The binder, a nanobody, covered a largely hydrophobic surface of strands and loops on HypC, a hydrogenase maturation factor from Pseudomonadota. All structures and binding effects described here were computed, and none was tested by experiment.

Target sequence: MCLAVPGRILSLTGDDPLRRVGRVDFGGVVKEINLAFTPQARVGDHVLAHVGFAISVIDPAEARAILRQLQDLDGARHTP

Starting nanobody: EVQLVESGGGLVQAGGSLRLSCVASGITIEDLPLAWYRQPPGNERDWVATILDEFTNYADSVKGRFTVSRDNAKNTLYLQMNSLEPEDTATYYCWDFDHDIWGQGTLVTVSS

Here is the predicted structure of the unmutated complex.
Amino acid sequence: MCLAVPGRILSLTGDDPLRRVGRVDFGGVVKEINLAFTPQARVGDHVLAHVGFAISVIDPAEARAILRQLQDLDGARHTP
Amino acid sequence: EVQLVESGGGLVQAGGSLRLSCVASGITIEDLPLAWYRQPPGNERDWVATILDEFTNYADSVKGRFTVSRDNAKNTLYLQMNSLEPEDTATYYCWDFDHDIWGQGTLVTVSS
Repeated sequence: MCLAVPGRILSLTGDDPLRRVGRVDFGGVVKEINLAFTPQARVGDHVLAHVGFAISVIDPAEARAILRQLQDLDGARHTP
Repeated sequence: EVQLVESGGGLVQAGGSLRLSCVASGITIEDLPLAWYRQPPGNERDWVATILDEFTNYADSVKGRFTVSRDNAKNTLYLQMNSLEPEDTATYYCWDFDHDIWGQGTLVTVSS
């Protein structure tokens, strides 16, 4: 079973489309993510990331829904 | 030595289906980020699909018609192509991101 985490692209670098990378914000933690598998991705887009790769571009509502589900599971145990 | 070998191309009429295979040797594909690209005659290579673990992504032009998958026991990457159109005519390549290795390609010709 594989986990994919939503994040937002802050910047892009790379002179080769096959090697393009992005700095992606995961709720305050910024990591370098390979974007070779989401060639359509742009700065500001939300992506699902898995093992250092962006695997899809998702819209902001989908990203919020995924994050909310994770927070709901955690928050339901301990209240706000 | 890592090698990728595509097969399954051929001539097919529009609306038809083909399944392409990409057999890897010298590596195990299970953990690898792999992709299909295609090069239409006289044009540059275009991205078609990617697969990493259970996650897949597709170009808009093929979404809903093409399916990428892998069979780890056979060390083989597949591309199932349905509802083929003449614009799908191209040489199809599999790509191993980690080793930057391409196969030799398999030609798909879709006639109207």

Residues are numbered sequentially along each chain, not by an antibody scheme. In the starting model, target Phe37 met binder Pro33 and Ala35 of CDR1, Thr50 of CDR2, and Trp95 and Phe97 of CDR3. CDR2 also covered target Cys2, Ala4, His50, Val51, Phe53 and Ile55, while binder Asp100 formed a salt bridge with target Arg19.

The first step changed binder phenylalanine 55 to threonine and asparagine 57 to serine, and the predicted effect on binding was strongly unfavorable. Phe55 had rested against target Cys2, Ala4, His50 and Ile55, and binder Asn57 had hydrogen-bonded to the backbone of target Phe37. The variant could not be placed reliably. Shorter polar side chains probably covered this patch poorly, though neither mutation was tried alone.

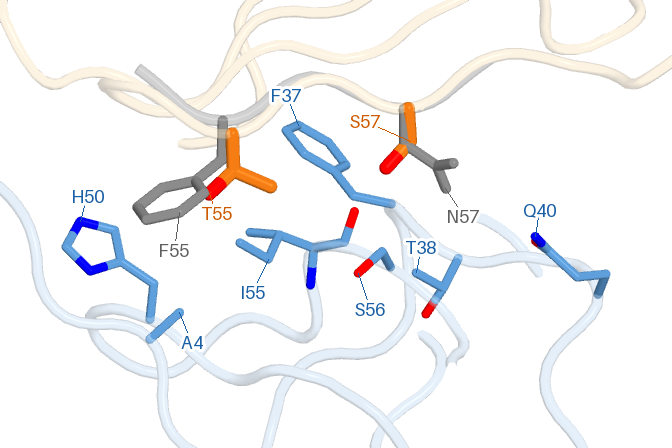
Phenylalanine 55 to threonine and asparagine 57 to serine, overlaid on the earlier pose, with old side chains gray, new ones orange, and target residues including Phe37, His50 and Ile55 blue. Only one of the repeated predictions is pictured each time, with dashes for its possible hydrogen bonds; the description keeps to bonds found in a majority of the models.

The proline 33 to valine variant was predicted to engage the target less strongly than the running best, still the starting design. Proline had touched target Phe37 and Phe53, and valine yielded no dependable pose. Since both are small and nonpolar, proline's ring shape or backbone restraint may have mattered.

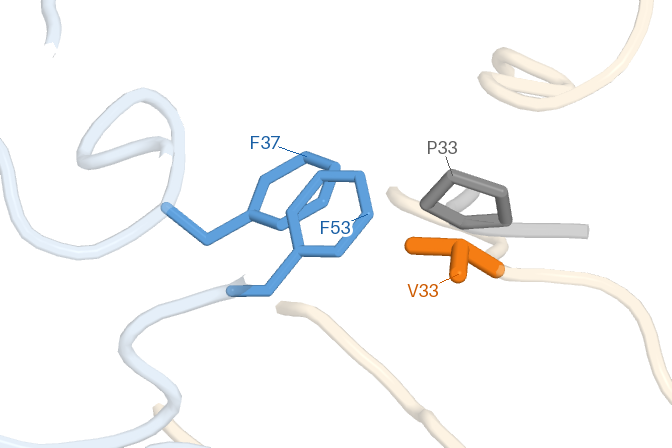
Proline 33 to valine, beside target Phe37 and Phe53.

With threonine 50 changed to methionine and phenylalanine 97 to alanine, the binder performed far better in the model, and both mutations were carried forward. Met50 kept the contact with target Phe37 and reached target Ile55, as suits a long, flexible, nonpolar chain. Binder Ala97 still touched target Phe37 and Phe53 but gave up Asn34, Ala36 and Arg19, including a hydrogen bond to the last. Binder Asn57 moved its hydrogen bond from the backbone of target Phe37 to that of Ile55. The gain belonged to the pair.

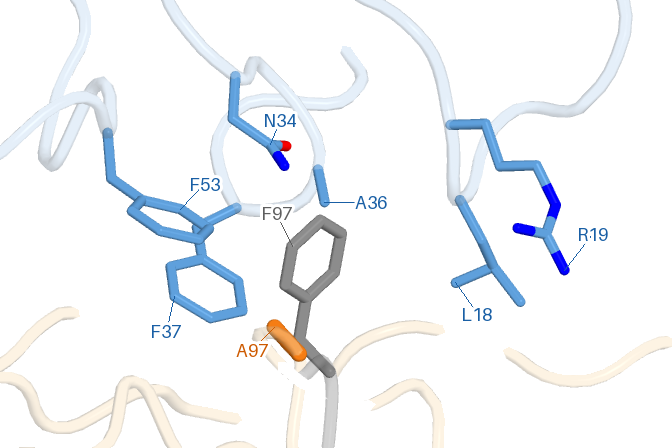
Phenylalanine 97 to alanine, near target Arg19, Ala36, Phe37 and Phe53.

Tryptophan 95 to phenylalanine left the nanobody a stronger predicted binder and joined the running best. Tryptophan had lain against target Leu18, Ala36 and Phe37, whereas phenylalanine made no consistent target contact. The contacts did not explain the gain, although the smaller ring may have eased crowding.

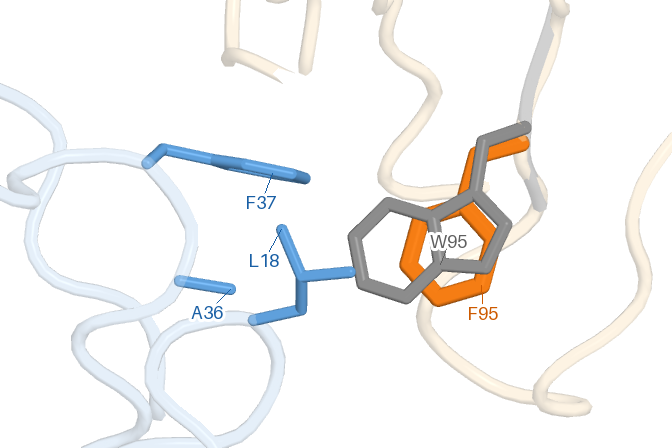
Tryptophan 95 to phenylalanine, with target Leu18, Ala36 and Phe37.

Proline 33 to tyrosine was evaluated next, and the computed verdict was strongly unfavorable. Tyrosine retained target Phe37 and Phe53, touched target Leu18 and hydrogen-bonded to its backbone, but the binder sat differently. The rigid ring perhaps could not fit the earlier arrangement.

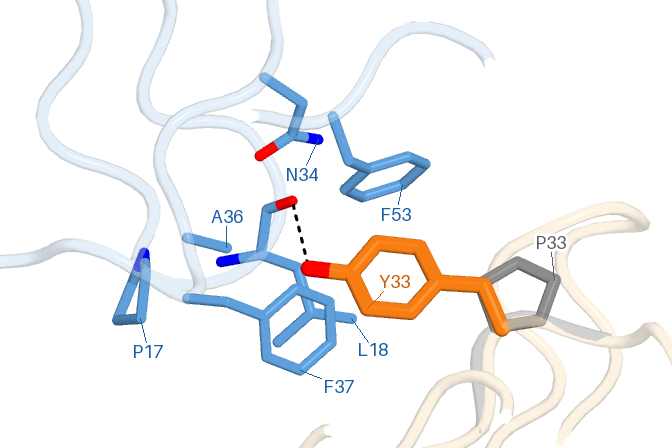
Proline 33 to tyrosine, with the earlier binder overlaid on the new pose, near target Leu18, Phe37 and Phe53.

The alanine 97 to aspartate variant was expected to bind far less strongly than the running best. Aspartate gained a hydrogen bond to target Asn34 while staying against target Phe37 and Phe53. Shielding a negative charge from water beside these rings likely cost more than the bond returned.

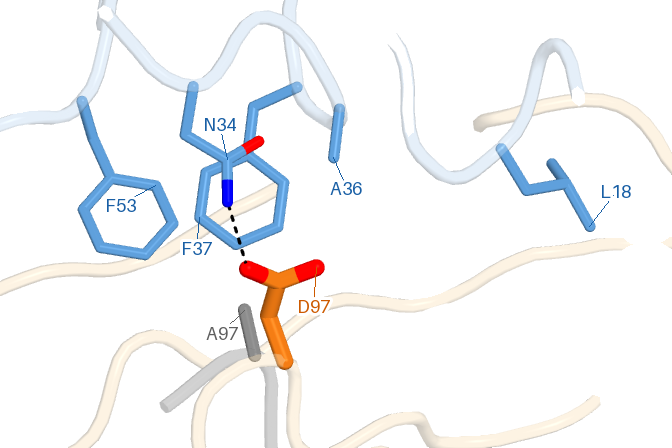
Alanine 97 to aspartate, beside target Asn34, Phe37 and Phe53.

The methionine 50 to tyrosine form performed worse than the running best in the prediction. Tyrosine still met target Phe37 and Ile55 and hydrogen-bonded to the Ile55 backbone. However, binder Asn57 lost its bond to that backbone, and binder Tyr37 lost one to the backbone of target Ala36. The stiff ring may have displaced its neighbors.

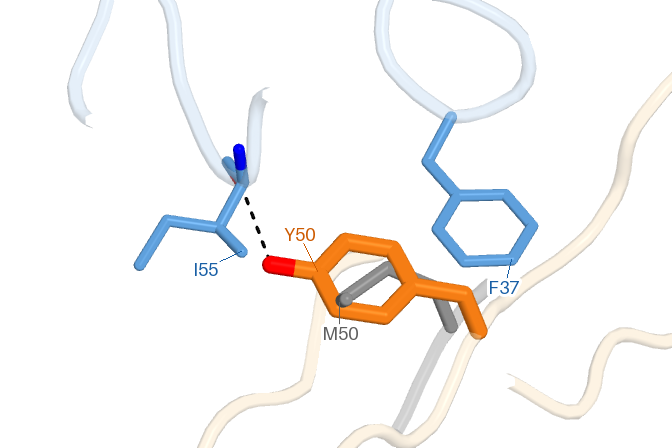
Methionine 50 to tyrosine, with target Phe37 and Ile55.

Glutamate 54 to isoleucine, together with alanine 97 to phenylalanine, made for a weaker predicted binder. Position 54 touched target Cys2 either way. Binder Phe97 added target Ala36, but binder Pro33 lost target Phe37 and binder Tyr37 lost its hydrogen bond. Crowding at 97 was a plausible cause, though not an isolated one.

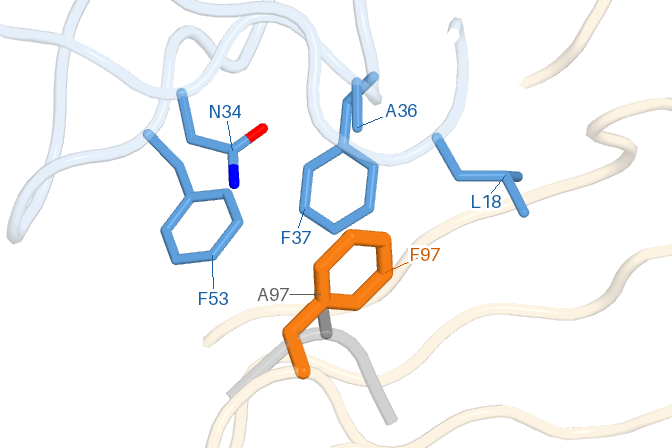
Alanine 97 to phenylalanine, near target Ala36, Phe37 and Phe53.

For leucine 52 to isoleucine, the predicted effect was neutral, and leucine stayed. Isoleucine kept target His50 and Phe53 and traded Val51 for Phe37, while binder Asp53 stopped packing against target His50. One nonpolar arrangement apparently served as well as the other.

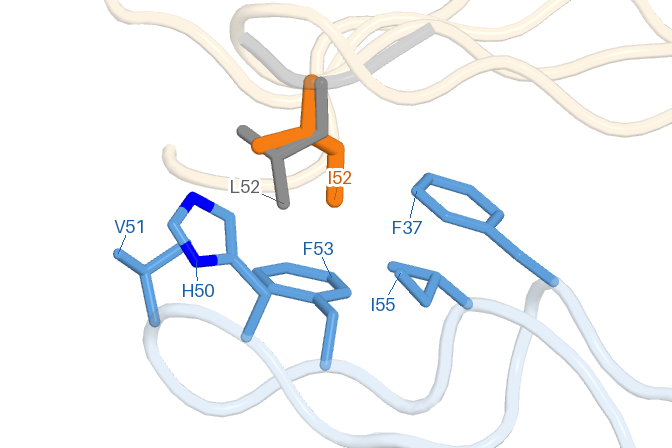
Leucine 52 to isoleucine, among target Phe37, His50, Val51 and Phe53.

The variant combining phenylalanine 55 to methionine with alanine 97 to valine engaged the target far less strongly in the model. No trustworthy pose emerged, so new contacts could not be read. Losing the ring against target His50, adding a branched side chain beside target Phe37, or both could have been responsible.

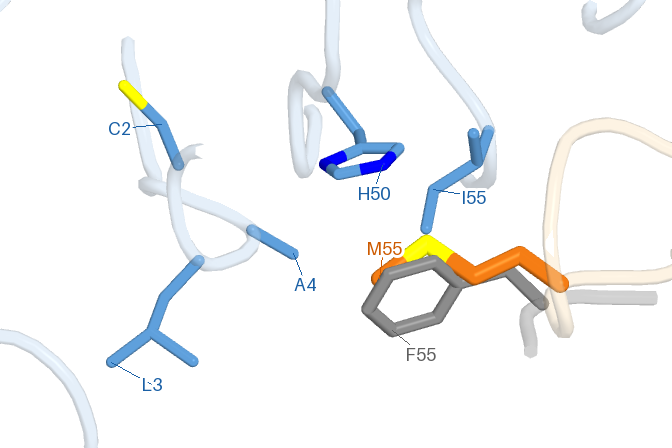
Phenylalanine 55 to methionine, near target Cys2, Ala4, His50 and Ile55.

With leucine 34 changed to tryptophan and alanine 97 to leucine, predicted performance fell far below the running best. Position 34 only grazed target Phe37 before and after, and binder Leu97 kept alanine's partners. Yet binder Ala35 lost target Phe37, and binder Tyr37 lost its hydrogen bond, suggesting that bulk at either site disturbed the fit.

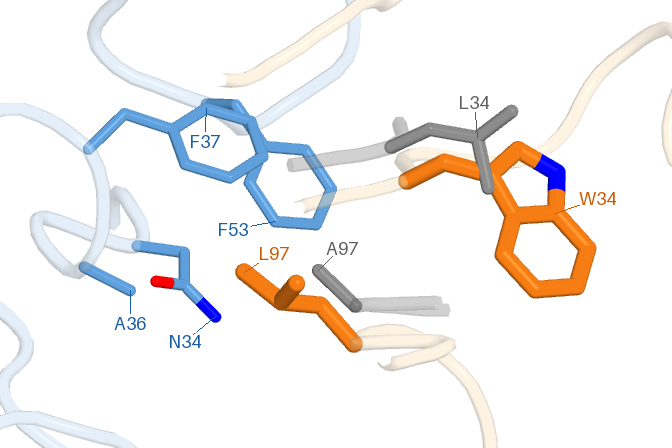
Alanine 97 to leucine and leucine 34 to tryptophan, with target Ala36, Phe37 and Phe53.

Proline 33 to arginine with leucine 52 to isoleucine left an about equally good predicted binder, and neither was kept. Arginine gave up target Phe37, retained Phe53 and hydrogen-bonded to the backbone of Val51, while isoleucine lay against target Phe37 and Phe53. Binder Ala97 lost target Phe37, and binder Tyr37 gained it but lost its hydrogen bond. Gains and losses seemingly balanced.

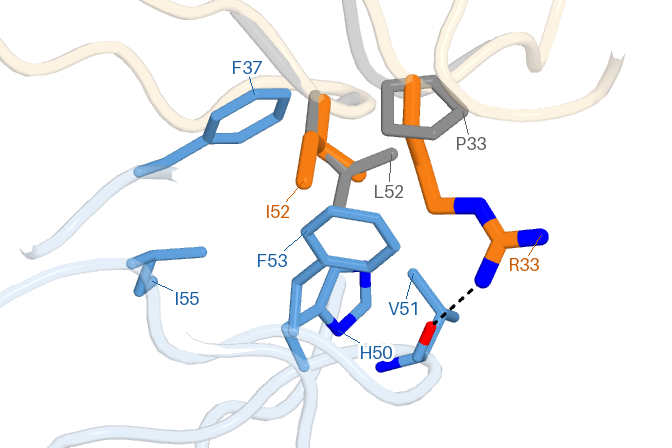
Leucine 52 to isoleucine and proline 33 to arginine, near target Phe37, Val51 and Phe53.

Methionine 50 to threonine and phenylalanine 55 to lysine were assessed together, and the prediction was strongly unfavorable. The variant found no reliable placement. Both former side chains had covered target Ile55, and a short polar residue and a charged one presumably matched that nonpolar surface poorly.

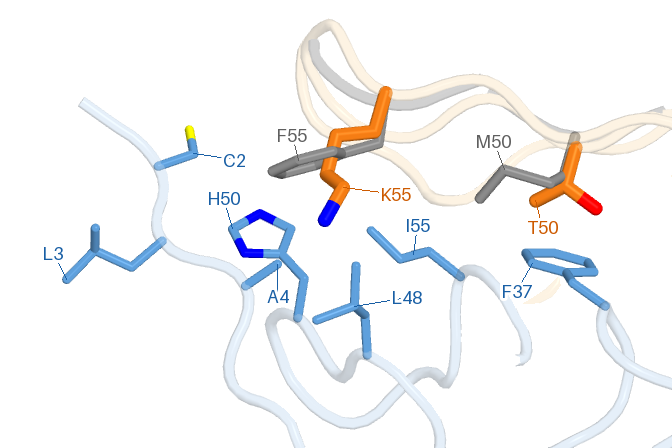
Phenylalanine 55 to lysine and methionine 50 to threonine, overlaid on the earlier pose, near target Phe37, His50 and Ile55.

The variant with alanine 35 to proline and leucine 52 to isoleucine was computed to bind far less strongly than the running best. Both new residues touched target Phe37, but binder Ile52 lacked leucine's contacts with target His50 and Val51, binder Ala97 lost both target phenylalanines, and binder Tyr37 lost its hydrogen bond. Because isoleucine alone had been neutral, backbone distortion by proline was the likelier cause.

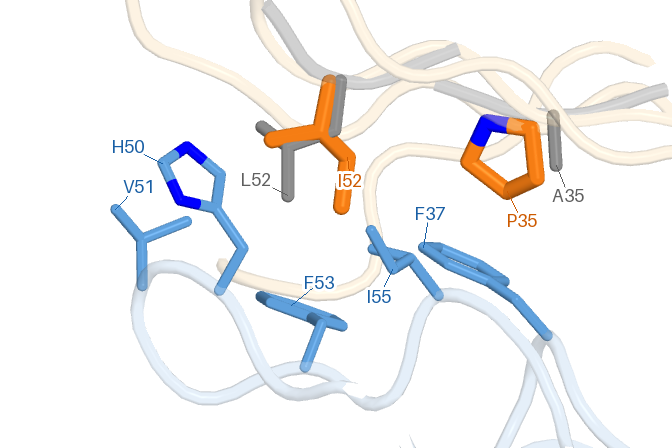
Leucine 52 to isoleucine and alanine 35 to proline, with target Phe37, His50 and Phe53.

The leucine 34 to proline form performed far worse than the running best in the model. Leucine had hardly reached target Phe37, and proline made no lasting contact, so the interface explained little. Proline, which lacks a backbone amide hydrogen, may have unsettled the fold supporting binder Pro33 and Ala35.

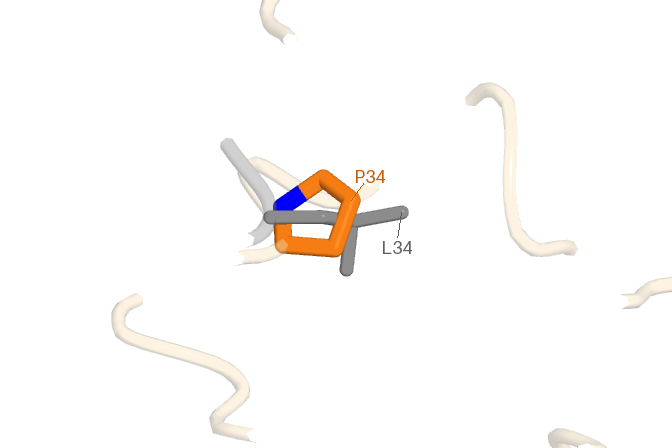
Leucine 34 to proline, with no target residue near enough to draw.

Phenylalanine 55 to histidine left the nanobody a weaker predicted binder. Histidine held on to target His50 and Ile55 but not Cys2 or Ala4. This single mutation suggested that the patch preferred a larger, less polar ring.

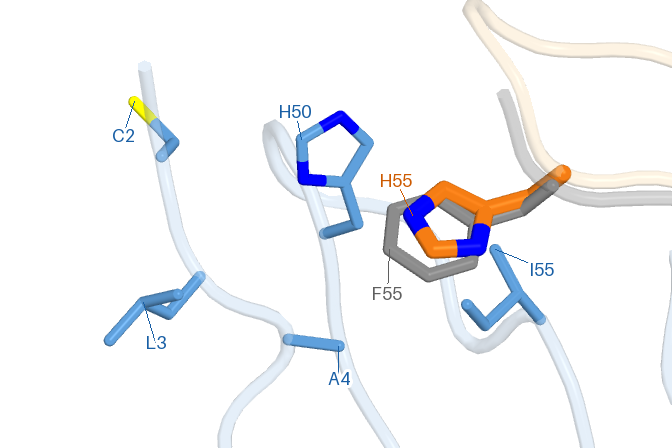
Phenylalanine 55 to histidine, beside target Cys2, Ala4, His50 and Ile55.

The step pairing aspartate 53 to glutamate with alanine 97 to phenylalanine drew a strongly unfavorable prediction. Glutamate preserved the hydrogen bond to target His50 but left target Cys2. Phenylalanine added target Leu18 and Ala36, while binder Ala35 lost target Phe37 and binder Tyr37 lost its hydrogen bond. Either larger side chain could have strained the fit.

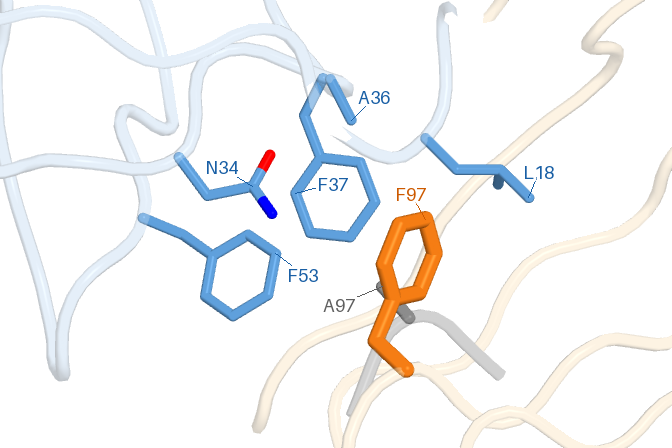
Alanine 97 to phenylalanine, near target Leu18, Ala36, Phe37 and Phe53.

The variant carrying leucine 52 to phenylalanine and aspartate 53 to phenylalanine was expected to engage the target far less strongly than the running best. Position 52 kept its partners, but position 53 lost target Cys2 and the hydrogen bond to target His50. The missing bond or the bulk of two adjacent rings may have accounted for the drop.

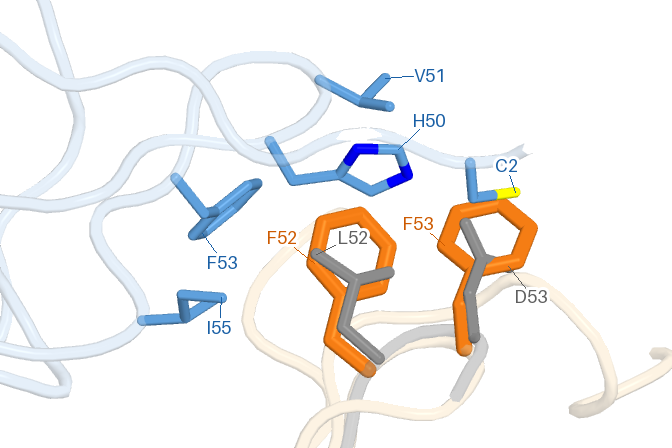
Leucine 52 and aspartate 53 each to phenylalanine, with target Cys2, His50, Val51 and Phe53.

The best design overall combined threonine 50 to methionine, tryptophan 95 to phenylalanine and phenylalanine 97 to alanine. It was predicted to bind far better than the start, with moderate confidence in its interface.

Final nanobody: EVQLVESGGGLVQAGGSLRLSCVASGITIEDLPLAWYRQPPGNERDWVAMILDEFTNYADSVKGRFTVSRDNAKNTLYLQMNSLEPEDTATYYCFDADHDIWGQGTLVTVSS

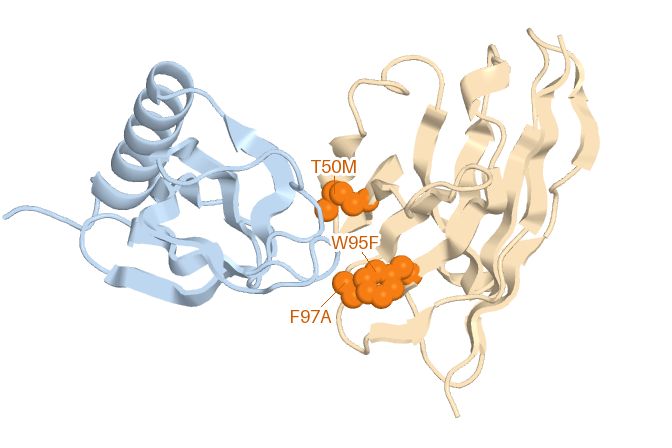
The final complex, with the target pale blue, the binder pale orange and the side chains that differ from the start as orange spheres.

The predictions favored close, uncrowded nonpolar cover of target Phe37, Phe53 and Ile55. On the binder, that meant flexible methionine at 50, leucine or isoleucine at 52, alanine at 35 and 97, and phenylalanine rather than tryptophan at 95. Proline suited 33 better than valine or tyrosine, though arginine was tolerated alongside Ile52. The patch around target Cys2 and His50 was best served by binder Phe55 and a hydrogen-bonding Asp53. The favored design also linked binder Tyr37 and Asn57 to the target backbone, and binder Asp100 to target Arg19. The models argued against aspartate at binder position 97, tyrosine at 50, histidine at 55 and proline at 34. On the weaker evidence of paired mutations, they also disfavored proline at 35, larger residues at 53 or 97, and loss of the ring at 55.